# Reshaping a nanobody against an archaeal DUF424 protein

A tyrosine in a loop near the C-terminus of the target, an archaeal DUF424 family protein, met all three binding loops (CDRs) of the starting nanobody. Nearby lay an exposed strand and an aromatic patch on a helix.

Target sequence: MIYVKYHKDVIAMCDEDLIGKKFEDSDRQLEISERFYKGELVSEEEAVDILKKGENMNLVGEEVISLALKEKIINEQDVIKIGGVKHAQIYSVA

Starting nanobody: QVQLQESGGGLVQAGGSLRLSCAASERLSSLYVMGWFRQAPGREREFLAQIQWAVNLIYYAESVKDRTTISRDNAKNTVYLEMNNLNADDTGIYFCAAGRGPYLSASDRDKYWGQGTQVTVSS

Co-folded model of the target and the binder:
């Protein structure tokens, strides 16, 4: 399942099992903070609906990134890896 | 219009540390990244570190990662840079920047810059 949290200007989504964890490489760090990511738990079907409608999104984890790639919401070039965890951010231009 | 104000520069002893602050004039959206660059005399502006405002996604320049920490205080709309084991090569003007993510670039026109704060490392 996937956590979804709605912020004023972005939708944060992460795989359930990543919440609260910290990942790092030699020059990068990523914390999956509960404050930013821990919202409602949704199914994959619900997550796909949200991904299709969102404009600005912040996505973390293999599960949510795989869904976003499959639905062509993001491209492979939008995905980065930090400490083995996939992260992608989608910005719309105003 | 976001305005950025650096503070904390000045004269520091070699081997010492610096701690710079950059206050934003208003709360930045979750889409923004804040970070630090520096410019030594006769050189191009060099990226040091950045932090994404909402998500604690941090990047460091490879050359300084061992001795540099970037952090933030959301309540004060402020980002901090700490750097240890300073030497003469660290002398320069340190600039705060903010822009829409995911990365800051020295050449990016769609970002805000502070005025810069001078750091001078004495032997």
């Amino acid at each position: 399942m996937i956590y979804v949290k709605y912020h004023k200007d972005v939708i944060a989504m992460c795989d359930e099992d990543l919440i609260g964890k910290k990942f790092e490489d030699s020059d990068r760090q990523l914390e999956i903070s509960e404050r930013f990511y821990k919202g409602e738990l949704v199914s994959e079907e619900e997550a796909v609906d949200i991904l299709k409608k969102g404009e600005n999104m912040n996505l973390v984890g293999e599960e949510v990134i795989s869904l976003a790639l499959k639905e062509k919401i993001i491209n492979e070039q939008d995905v980065i890896k930090i400490g083995g965890v996939k992260h992608a951010q989608i910005y719309s231009v105003a | 219009q976001v305005q950025l104000q650096e503070s904390g520069g000045g004269l520091v002893q070699a081997g010492g540390s610096l701690r710079l602050s950059c206050a934003a004039s208003e709360r930045l959206s979750s889409l923004y990244v804040m970070g630090w660059f520096r410019q030594a005399p006769g050189r191009e502006r060099e990226f040091l570190a950045q932090i994404q405002w909402a998500v604690n996604l941090i990047y460091y320049a490879e050359s300084v990662k061992d001795r540099t920490t970037i952090s933030r205080d959301n309540a004060k709309n402020t980002v901090y840079l700490e750097m240890n084991n300073l030497n003469a090569d660290d002398t320069g003007i340190y600039f705060c920047a903010a822009g829409r993510g995911p990365y800051l670039s020295a050449s990016d026109r769609d970002k805000y810059w502070g005025q810069g704060t001078q750091v001078t490392v004495s032997s």

All structures here were computed, and every verdict on binding came from assessing those models, with nothing measured. Residues are numbered sequentially along each chain, without an antibody scheme. Each round changed the nanobody's best version so far, called the template.

## Round 1: Ala54Met

Ala54Met was expected to enhance affinity and joined the template. In CDR2, alanine had rested against the target's helical Phe36, whereas methionine only grazed Phe36 and Ser33. A long, flexible, nonpolar side chain is a plausible partner for an aromatic ring, but such light contacts did not explain the gain.

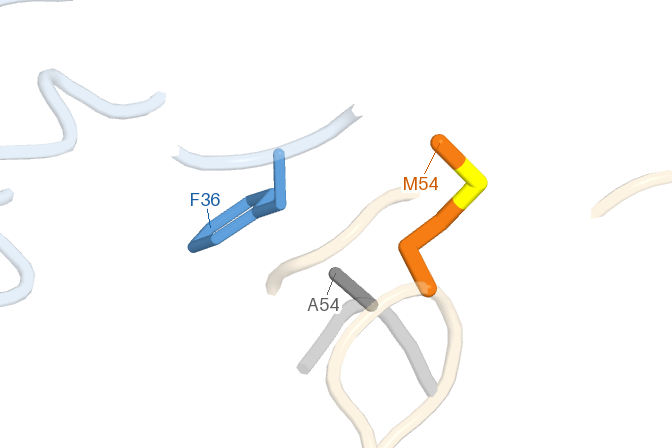
Ala54Met beside target Phe36, with the old side chain gray, the new one orange and target residues blue. The close-ups each come from a single predicted structure, whose polar contacts are dashed; the text counts only contacts that most of the models share.

## Round 2: Gly101Pro + Tyr103Gly

Gly101Pro + Tyr103Gly left predicted affinity about level, and the template stayed. Within CDR3, proline settled against target Tyr91, which glycine had only brushed, while position 103 lost its faint touch on target Ile80. The effects may have cancelled, or both may have been small.

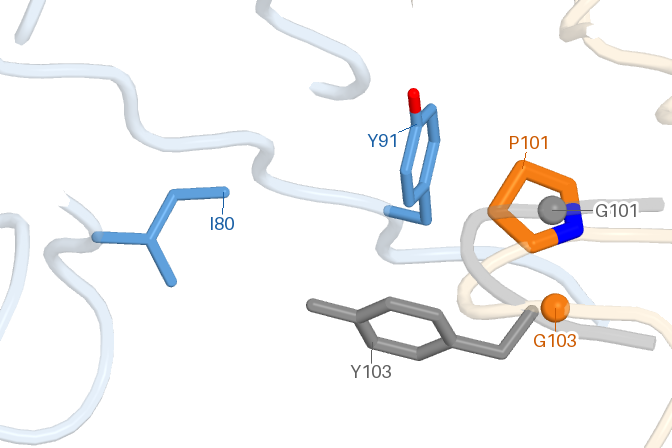
Gly101Pro + Tyr103Gly with target Ile80 and Tyr91.

## Round 3: Tyr59Arg

Tyr59Arg made little difference in the prediction and was not kept. Both side chains lay against target Arg28 from this CDR2 position. Arginines can stack despite their shared charge, which may be why the ring was replaceable.

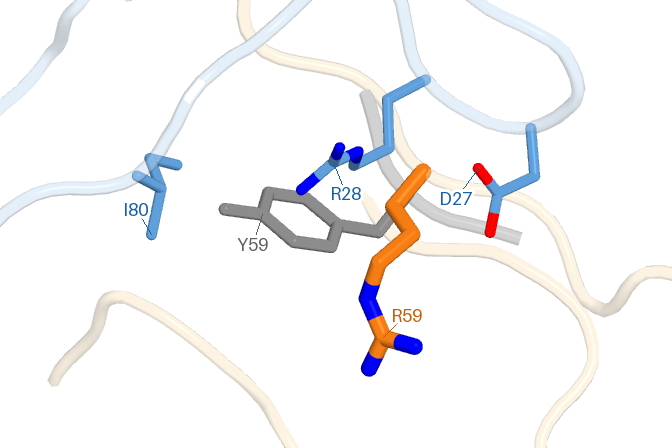
Tyr59Arg near target Asp27, Arg28 and Ile80.

## Round 4: Tyr103Leu

With Tyr103Leu, predicted binding was essentially unchanged, and so was the template. Leucine made no lasting contact where tyrosine had skimmed target Ile80, suggesting that this touch contributed little.

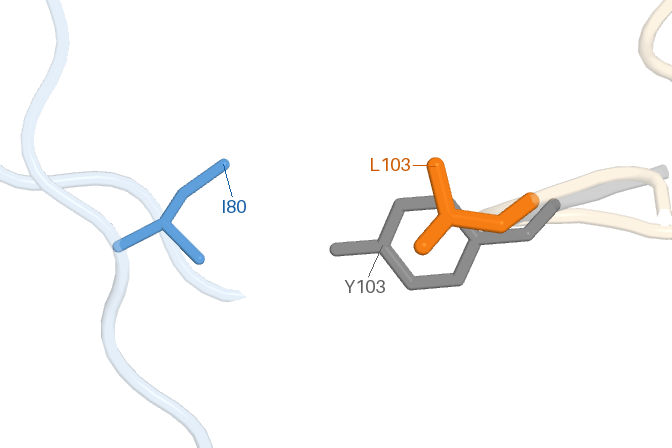
Tyr103Leu near target Ile80.

## Round 5: Leu57Glu

Leu57Glu came out ahead in the prediction and was carried forward. Leucine in CDR2 had leaned on target Leu30. Glutamate kept that contact, reached target Ile82 and His87, and hydrogen-bonded to His87 and Gln89. Elsewhere, the nanobody's Arg100 gained a hydrogen bond to the backbone of target Ser92.

Glutamate probably suited this mixed surface because its carbon stem could cover nonpolar groups while its carboxylate accepted hydrogen bonds, which leucine cannot do.

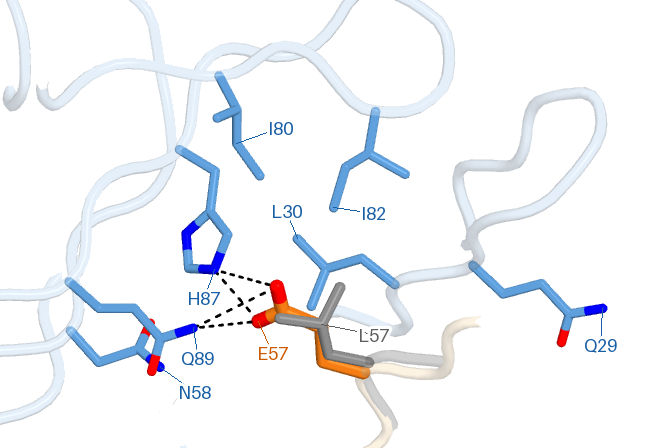
Leu57Glu among target Leu30, Ile82, His87 and Gln89.

## Round 6: Tyr103Phe

Tyr103Phe was predicted to bind worse and was dropped. Removing the hydroxyl ended the light touch on target Ile80. Leucine and glycine had lost that touch on an earlier template with no evident cost, so the contacts did not account for this result.

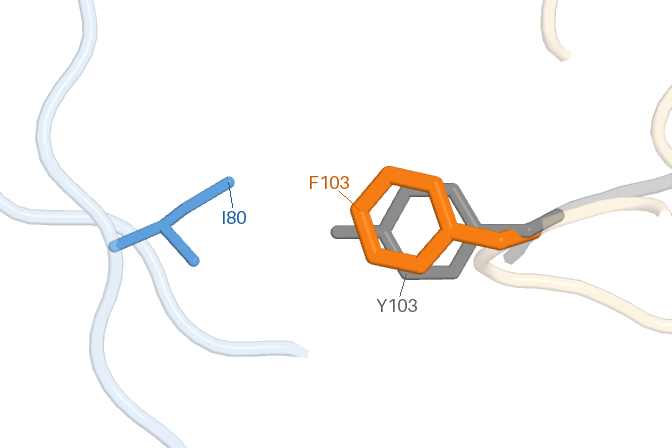
Tyr103Phe near target Ile80.

## Round 7: Ser30Asp + Gln52Ala

Ser30Asp + Gln52Ala gave a predicted gain, and both entered the template. In CDR1, serine's backbone hydrogen bond to target Asp9 gave way to a bond from aspartate to the backbone of target Lys8, at the price of like charges near Asp9. In CDR2, alanine surrendered glutamine's hydrogen bonds to target Gln89 and Tyr91.

The nanobody's Val55 now pressed on target Tyr37 and its Pro102 on Gln89, while its Asn56 and Glu57 eased away from target Glu31 and Ile82, respectively. The smaller residue at 52 may have let the loops resettle, but neither change was tested alone, so the credit belonged to the pair.

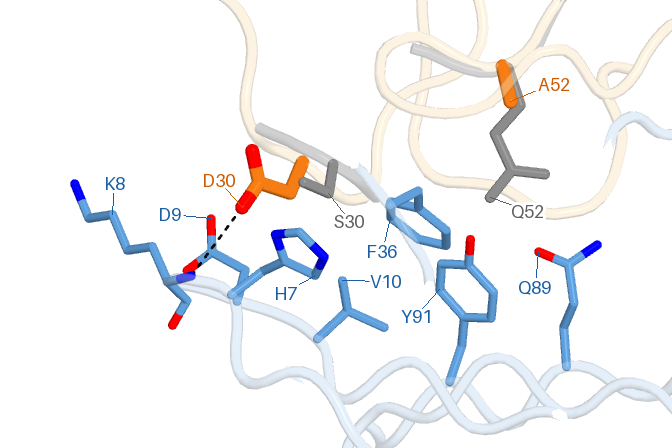
Ser30Asp + Gln52Ala with target Lys8, Asp9, Gln89 and Tyr91.

## Round 8: Val55Pro

Val55Pro brought a large predicted loss and was discarded. Like valine, proline sat against target Phe36 and Tyr37. However, the nanobody's Asp30 lost its bond to target Lys8 and moved away from Asp9, and its Arg100 came off target Tyr91. Proline restricts the backbone and lacks an amide hydrogen, so it may have distorted CDR2 and shifted the other loops.

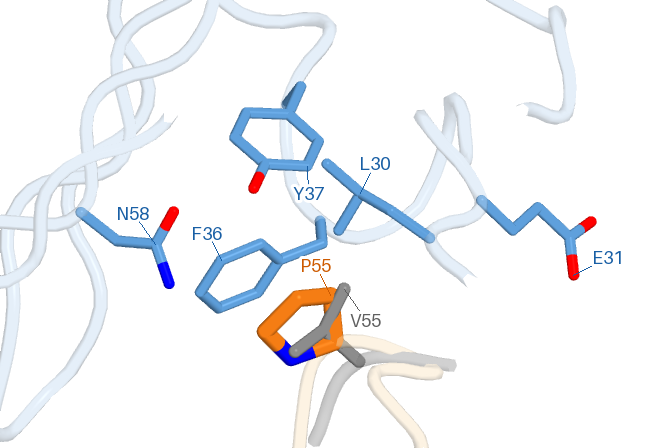
Val55Pro against target Phe36 and Tyr37.

## Round 9: Asn56Asp

Asn56Asp was expected to reduce affinity, so asparagine stayed. This CDR2 residue kept its backbone pairing with target Glu31, but its other hydrogen bond to Glu31 was replaced by a close approach of negative charges.

Aspartate did form a salt bridge with target Arg35, to which the backbone of the nanobody's Met54 also bonded. Against that, the nanobody's Arg72 came near the like-charged Arg35, and its Arg100 left target Tyr91. The repulsions may have outweighed the new bonds.

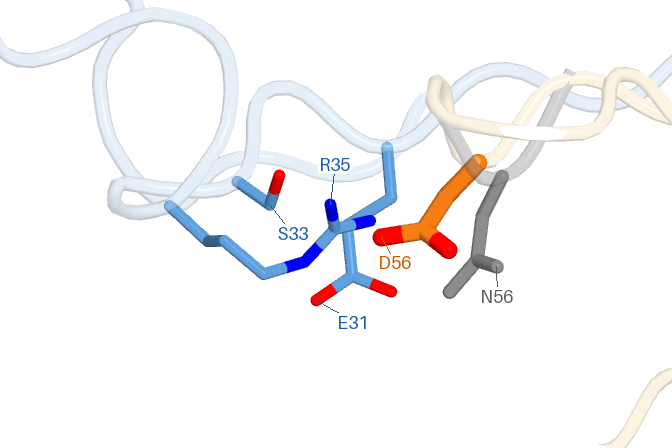
Asn56Asp with target Glu31, Ser33 and Arg35.

## Round 10: Met54Gly

Met54Gly fell behind in the prediction and was set aside. In the template, methionine now lay firmly on target Phe36, which glycine scarcely reached. The nanobody's Asp30 shifted from target Lys8 and Asp9 onto Phe36, its Glu57 traded packing on His87 for Ile82, and its Asn56 moved closer to Glu31. Together with round 1, this suggested that nonpolar bulk at 54 helped seat the loops.

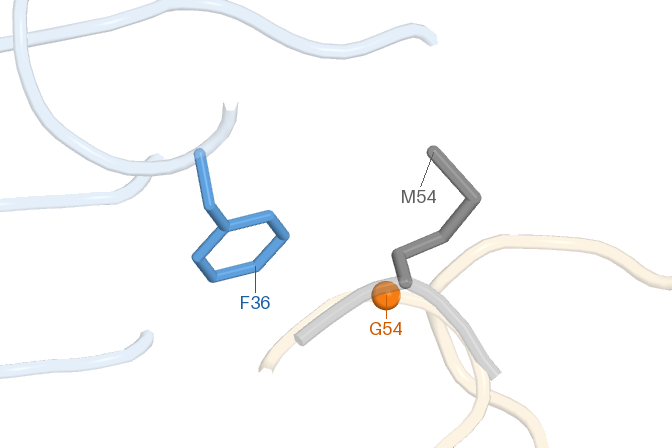
Met54Gly beside target Phe36.

## Round 11: Arg100Thr

Arg100Thr was expected to hurt binding greatly and was not adopted. From CDR3, arginine had lain along target Tyr91 and hydrogen-bonded to the backbone of Ser92. Threonine held no stable contact, probably because it was too short to reach either.

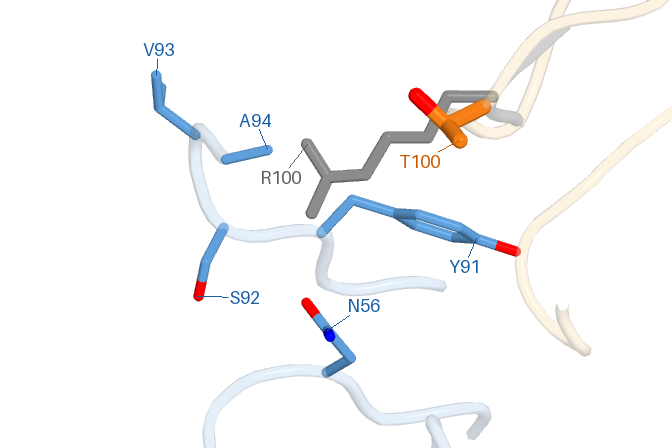
Arg100Thr near target Tyr91 and Ser92.

## Round 12: Ile58Arg

Ile58Arg was predicted to bind far worse, leaving the template as it was. Isoleucine in CDR2 had paired backbone to backbone with target Gln29 and rested against that residue. The variant could not be placed reliably, so its contacts were unknown. Isoleucine's β-branched shape favors an extended strand, which a long, charged side chain may have supported less well.

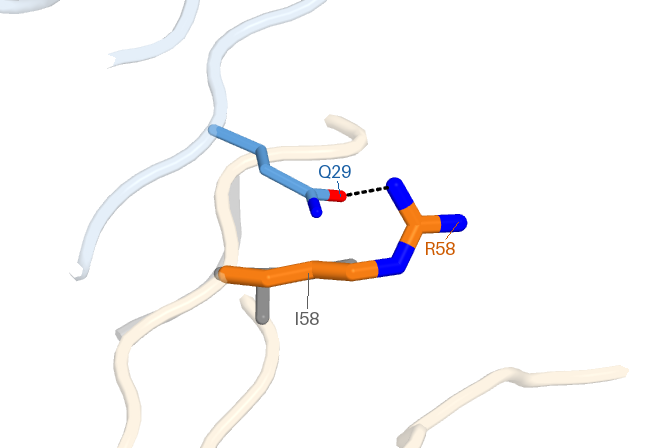
Ile58Arg beside target Gln29.

## Round 13: Leu31Val

Leu31Val was about neutral in the prediction and was not retained. The shorter CDR1 side chain still met target Asp9, Asn56 and Tyr91 but no longer reached Val10. The nanobody's Tyr60 gained packing on target Asp27, while its Arg100 lost packing on Tyr91. That last loss, also seen in weaker variants, was apparently not decisive by itself.

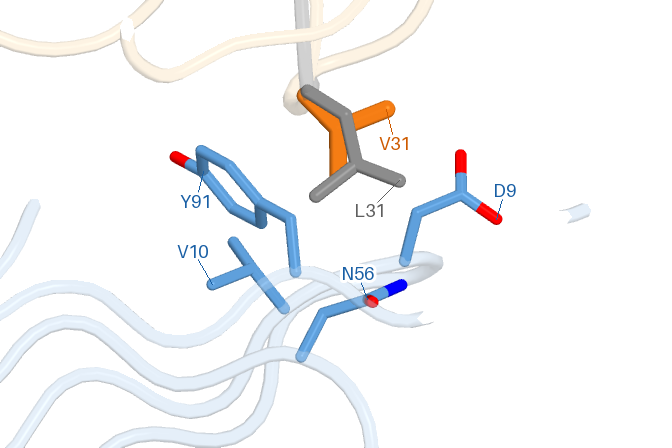
Leu31Val among target Asp9, Val10, Asn56 and Tyr91.

## Round 14: Ile58Phe

Ile58Phe came out far behind in the prediction, and isoleucine remained. No trustworthy arrangement emerged to compare with the template's pairing to target Gln29. Since phenylalanine is also nonpolar, the position seemed to depend on size and shape as well.

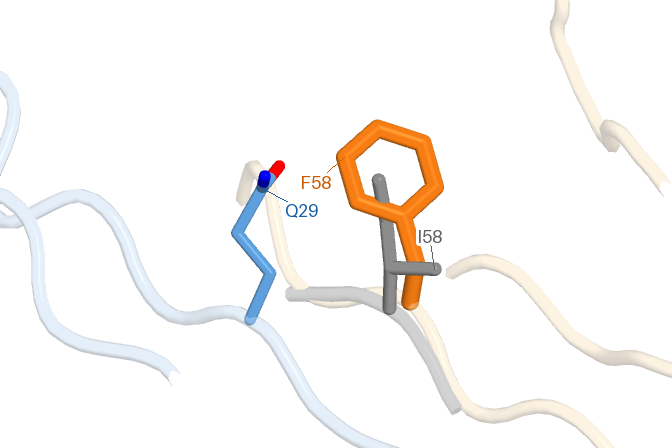
Ile58Phe beside target Gln29.

## Round 15: Arg100Ile

Arg100Ile was expected to reduce affinity sharply and was discarded. The model gave no dependable placement of the nanobody. Like threonine, isoleucine lacks arginine's reach and guanidinium group, which probably mattered for spanning target Tyr91 and bonding to Ser92.

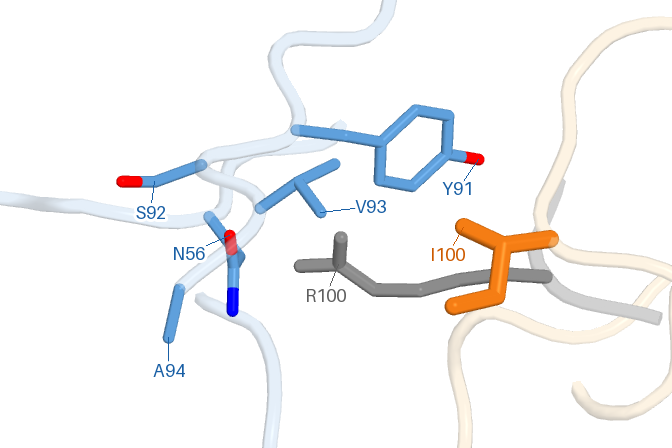
Arg100Ile near target Tyr91 and Ser92.

## Round 16: Asn56Asp + Tyr103Phe

Asn56Asp + Tyr103Phe produced a predicted loss, as each had alone, and the template stood. Aspartate kept the backbone pairing but pressed its charge against target Glu31, this time without a salt bridge to Arg35. Phenylalanine lost touch with target Ile80, and the nanobody's Arg100 again came off Tyr91. The cost could not be divided between the changes.

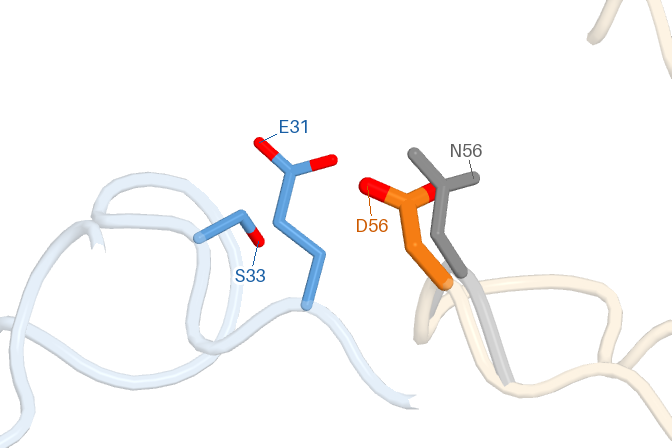
Asn56Asp with target Glu31 and Ser33.

## Round 17: Ile58Pro

For Ile58Pro, the predicted loss was large, and the change was dropped. Its position on the target was too uncertain to interpret. Proline cannot donate a backbone hydrogen bond and fits strands poorly, so it may have broken the pairing with target Gln29. Arginine and phenylalanine also did badly with that donor intact, which pointed to a need for isoleucine's shape too.

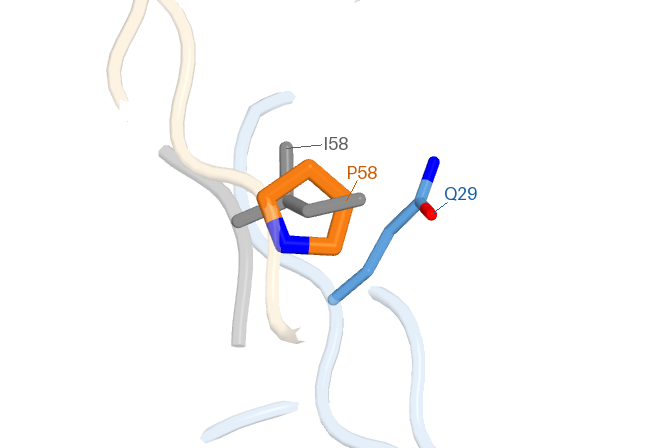
Ile58Pro near target Gln29, with the variant laid onto the template's pose.

## Round 18: Glu57Asn

Glu57Asn was expected to hurt severely, so glutamate was kept. It had covered target Leu30 and His87 while hydrogen-bonding to His87 and Gln89, whereas the variant yielded no credible complex. Asparagine is shorter and uncharged, and may have offered neither glutamate's bonds nor leucine's nonpolar cover.

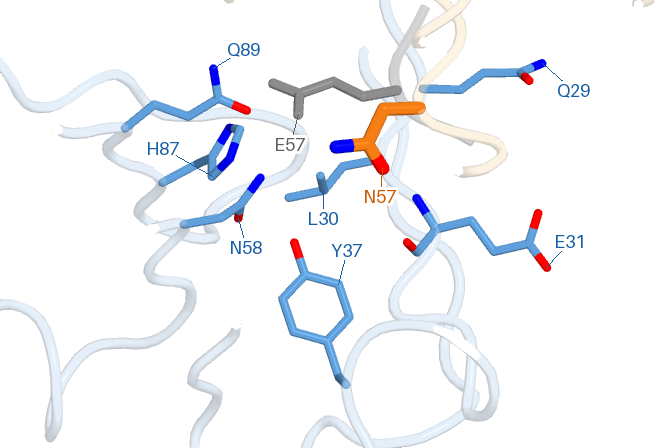
Glu57Asn among target Leu30, His87 and Gln89.

## Round 19: Val55Pro + Pro102Leu

Val55Pro + Pro102Leu was predicted to bind much worse and was not carried forward. In the template, Val55 met target Phe36 and Tyr37, and Pro102 in CDR3 met Gln89 and Tyr91. The variant had no reliable placement. Val55Pro alone had already caused a large predicted loss, so the effect of Pro102Leu remained unknown.

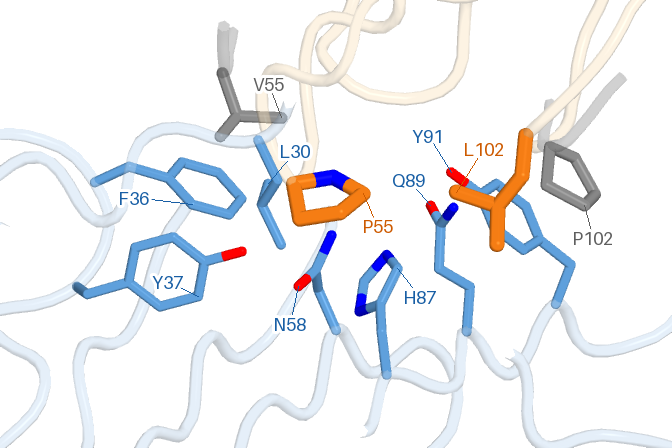
Val55Pro + Pro102Leu near target Phe36, Tyr37, Gln89 and Tyr91, with the variant laid onto the template's pose.

## The resulting nanobody

The best design was the template from round 7, carrying Ser30Asp + Gln52Ala + Ala54Met + Leu57Glu. It was predicted to bind far better than the starting nanobody, although confidence in its modelled interface was only moderate.

Final nanobody: QVQLQESGGGLVQAGGSLRLSCAASERLSDLYVMGWFRQAPGREREFLAQIAWMVNEIYYAESVKDRTTISRDNAKNTVYLEMNNLNADDTGIYFCAAGRGPYLSASDRDKYWGQGTQVTVSS

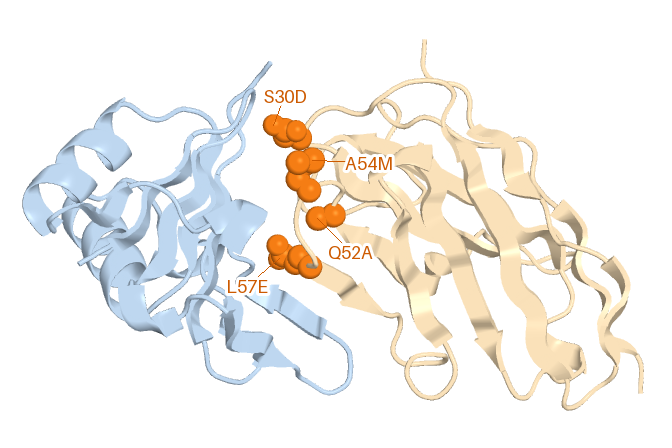
The final complex, with the target pale blue, the nanobody pale orange and the side chains that differ from the start as orange spheres.

## What this target wants from a binder

The predictions favored a binder that paired its backbone with the target's exposed strand, through Asn56, Ile58 and Tyr60 facing target Glu31, Gln29 and Asp27. Position 58 preferred β-branched isoleucine, and 56 a neutral hydrogen-bonding amide. Between them, Glu57 supplied both a stem to cover target Leu30 and a carboxylate for His87 and Gln89.

On either side, the models favored nonpolar Met54 and Val55 at the target's Phe36 and Tyr37 patch, and the long Arg100 reaching over target Tyr91 to the Ser92 backbone. Asp30 and Ala52 were supported only as a pair. The binder's positions 31 and 59 tolerated the substitutions tried, and 103 gave mixed results.

The predictions argued against proline at 55 or 58, larger side chains at 58, glycine at 54, a negative charge at 56 beside target Glu31, asparagine at 57, short side chains at 100 and, for unclear reasons, phenylalanine at 103.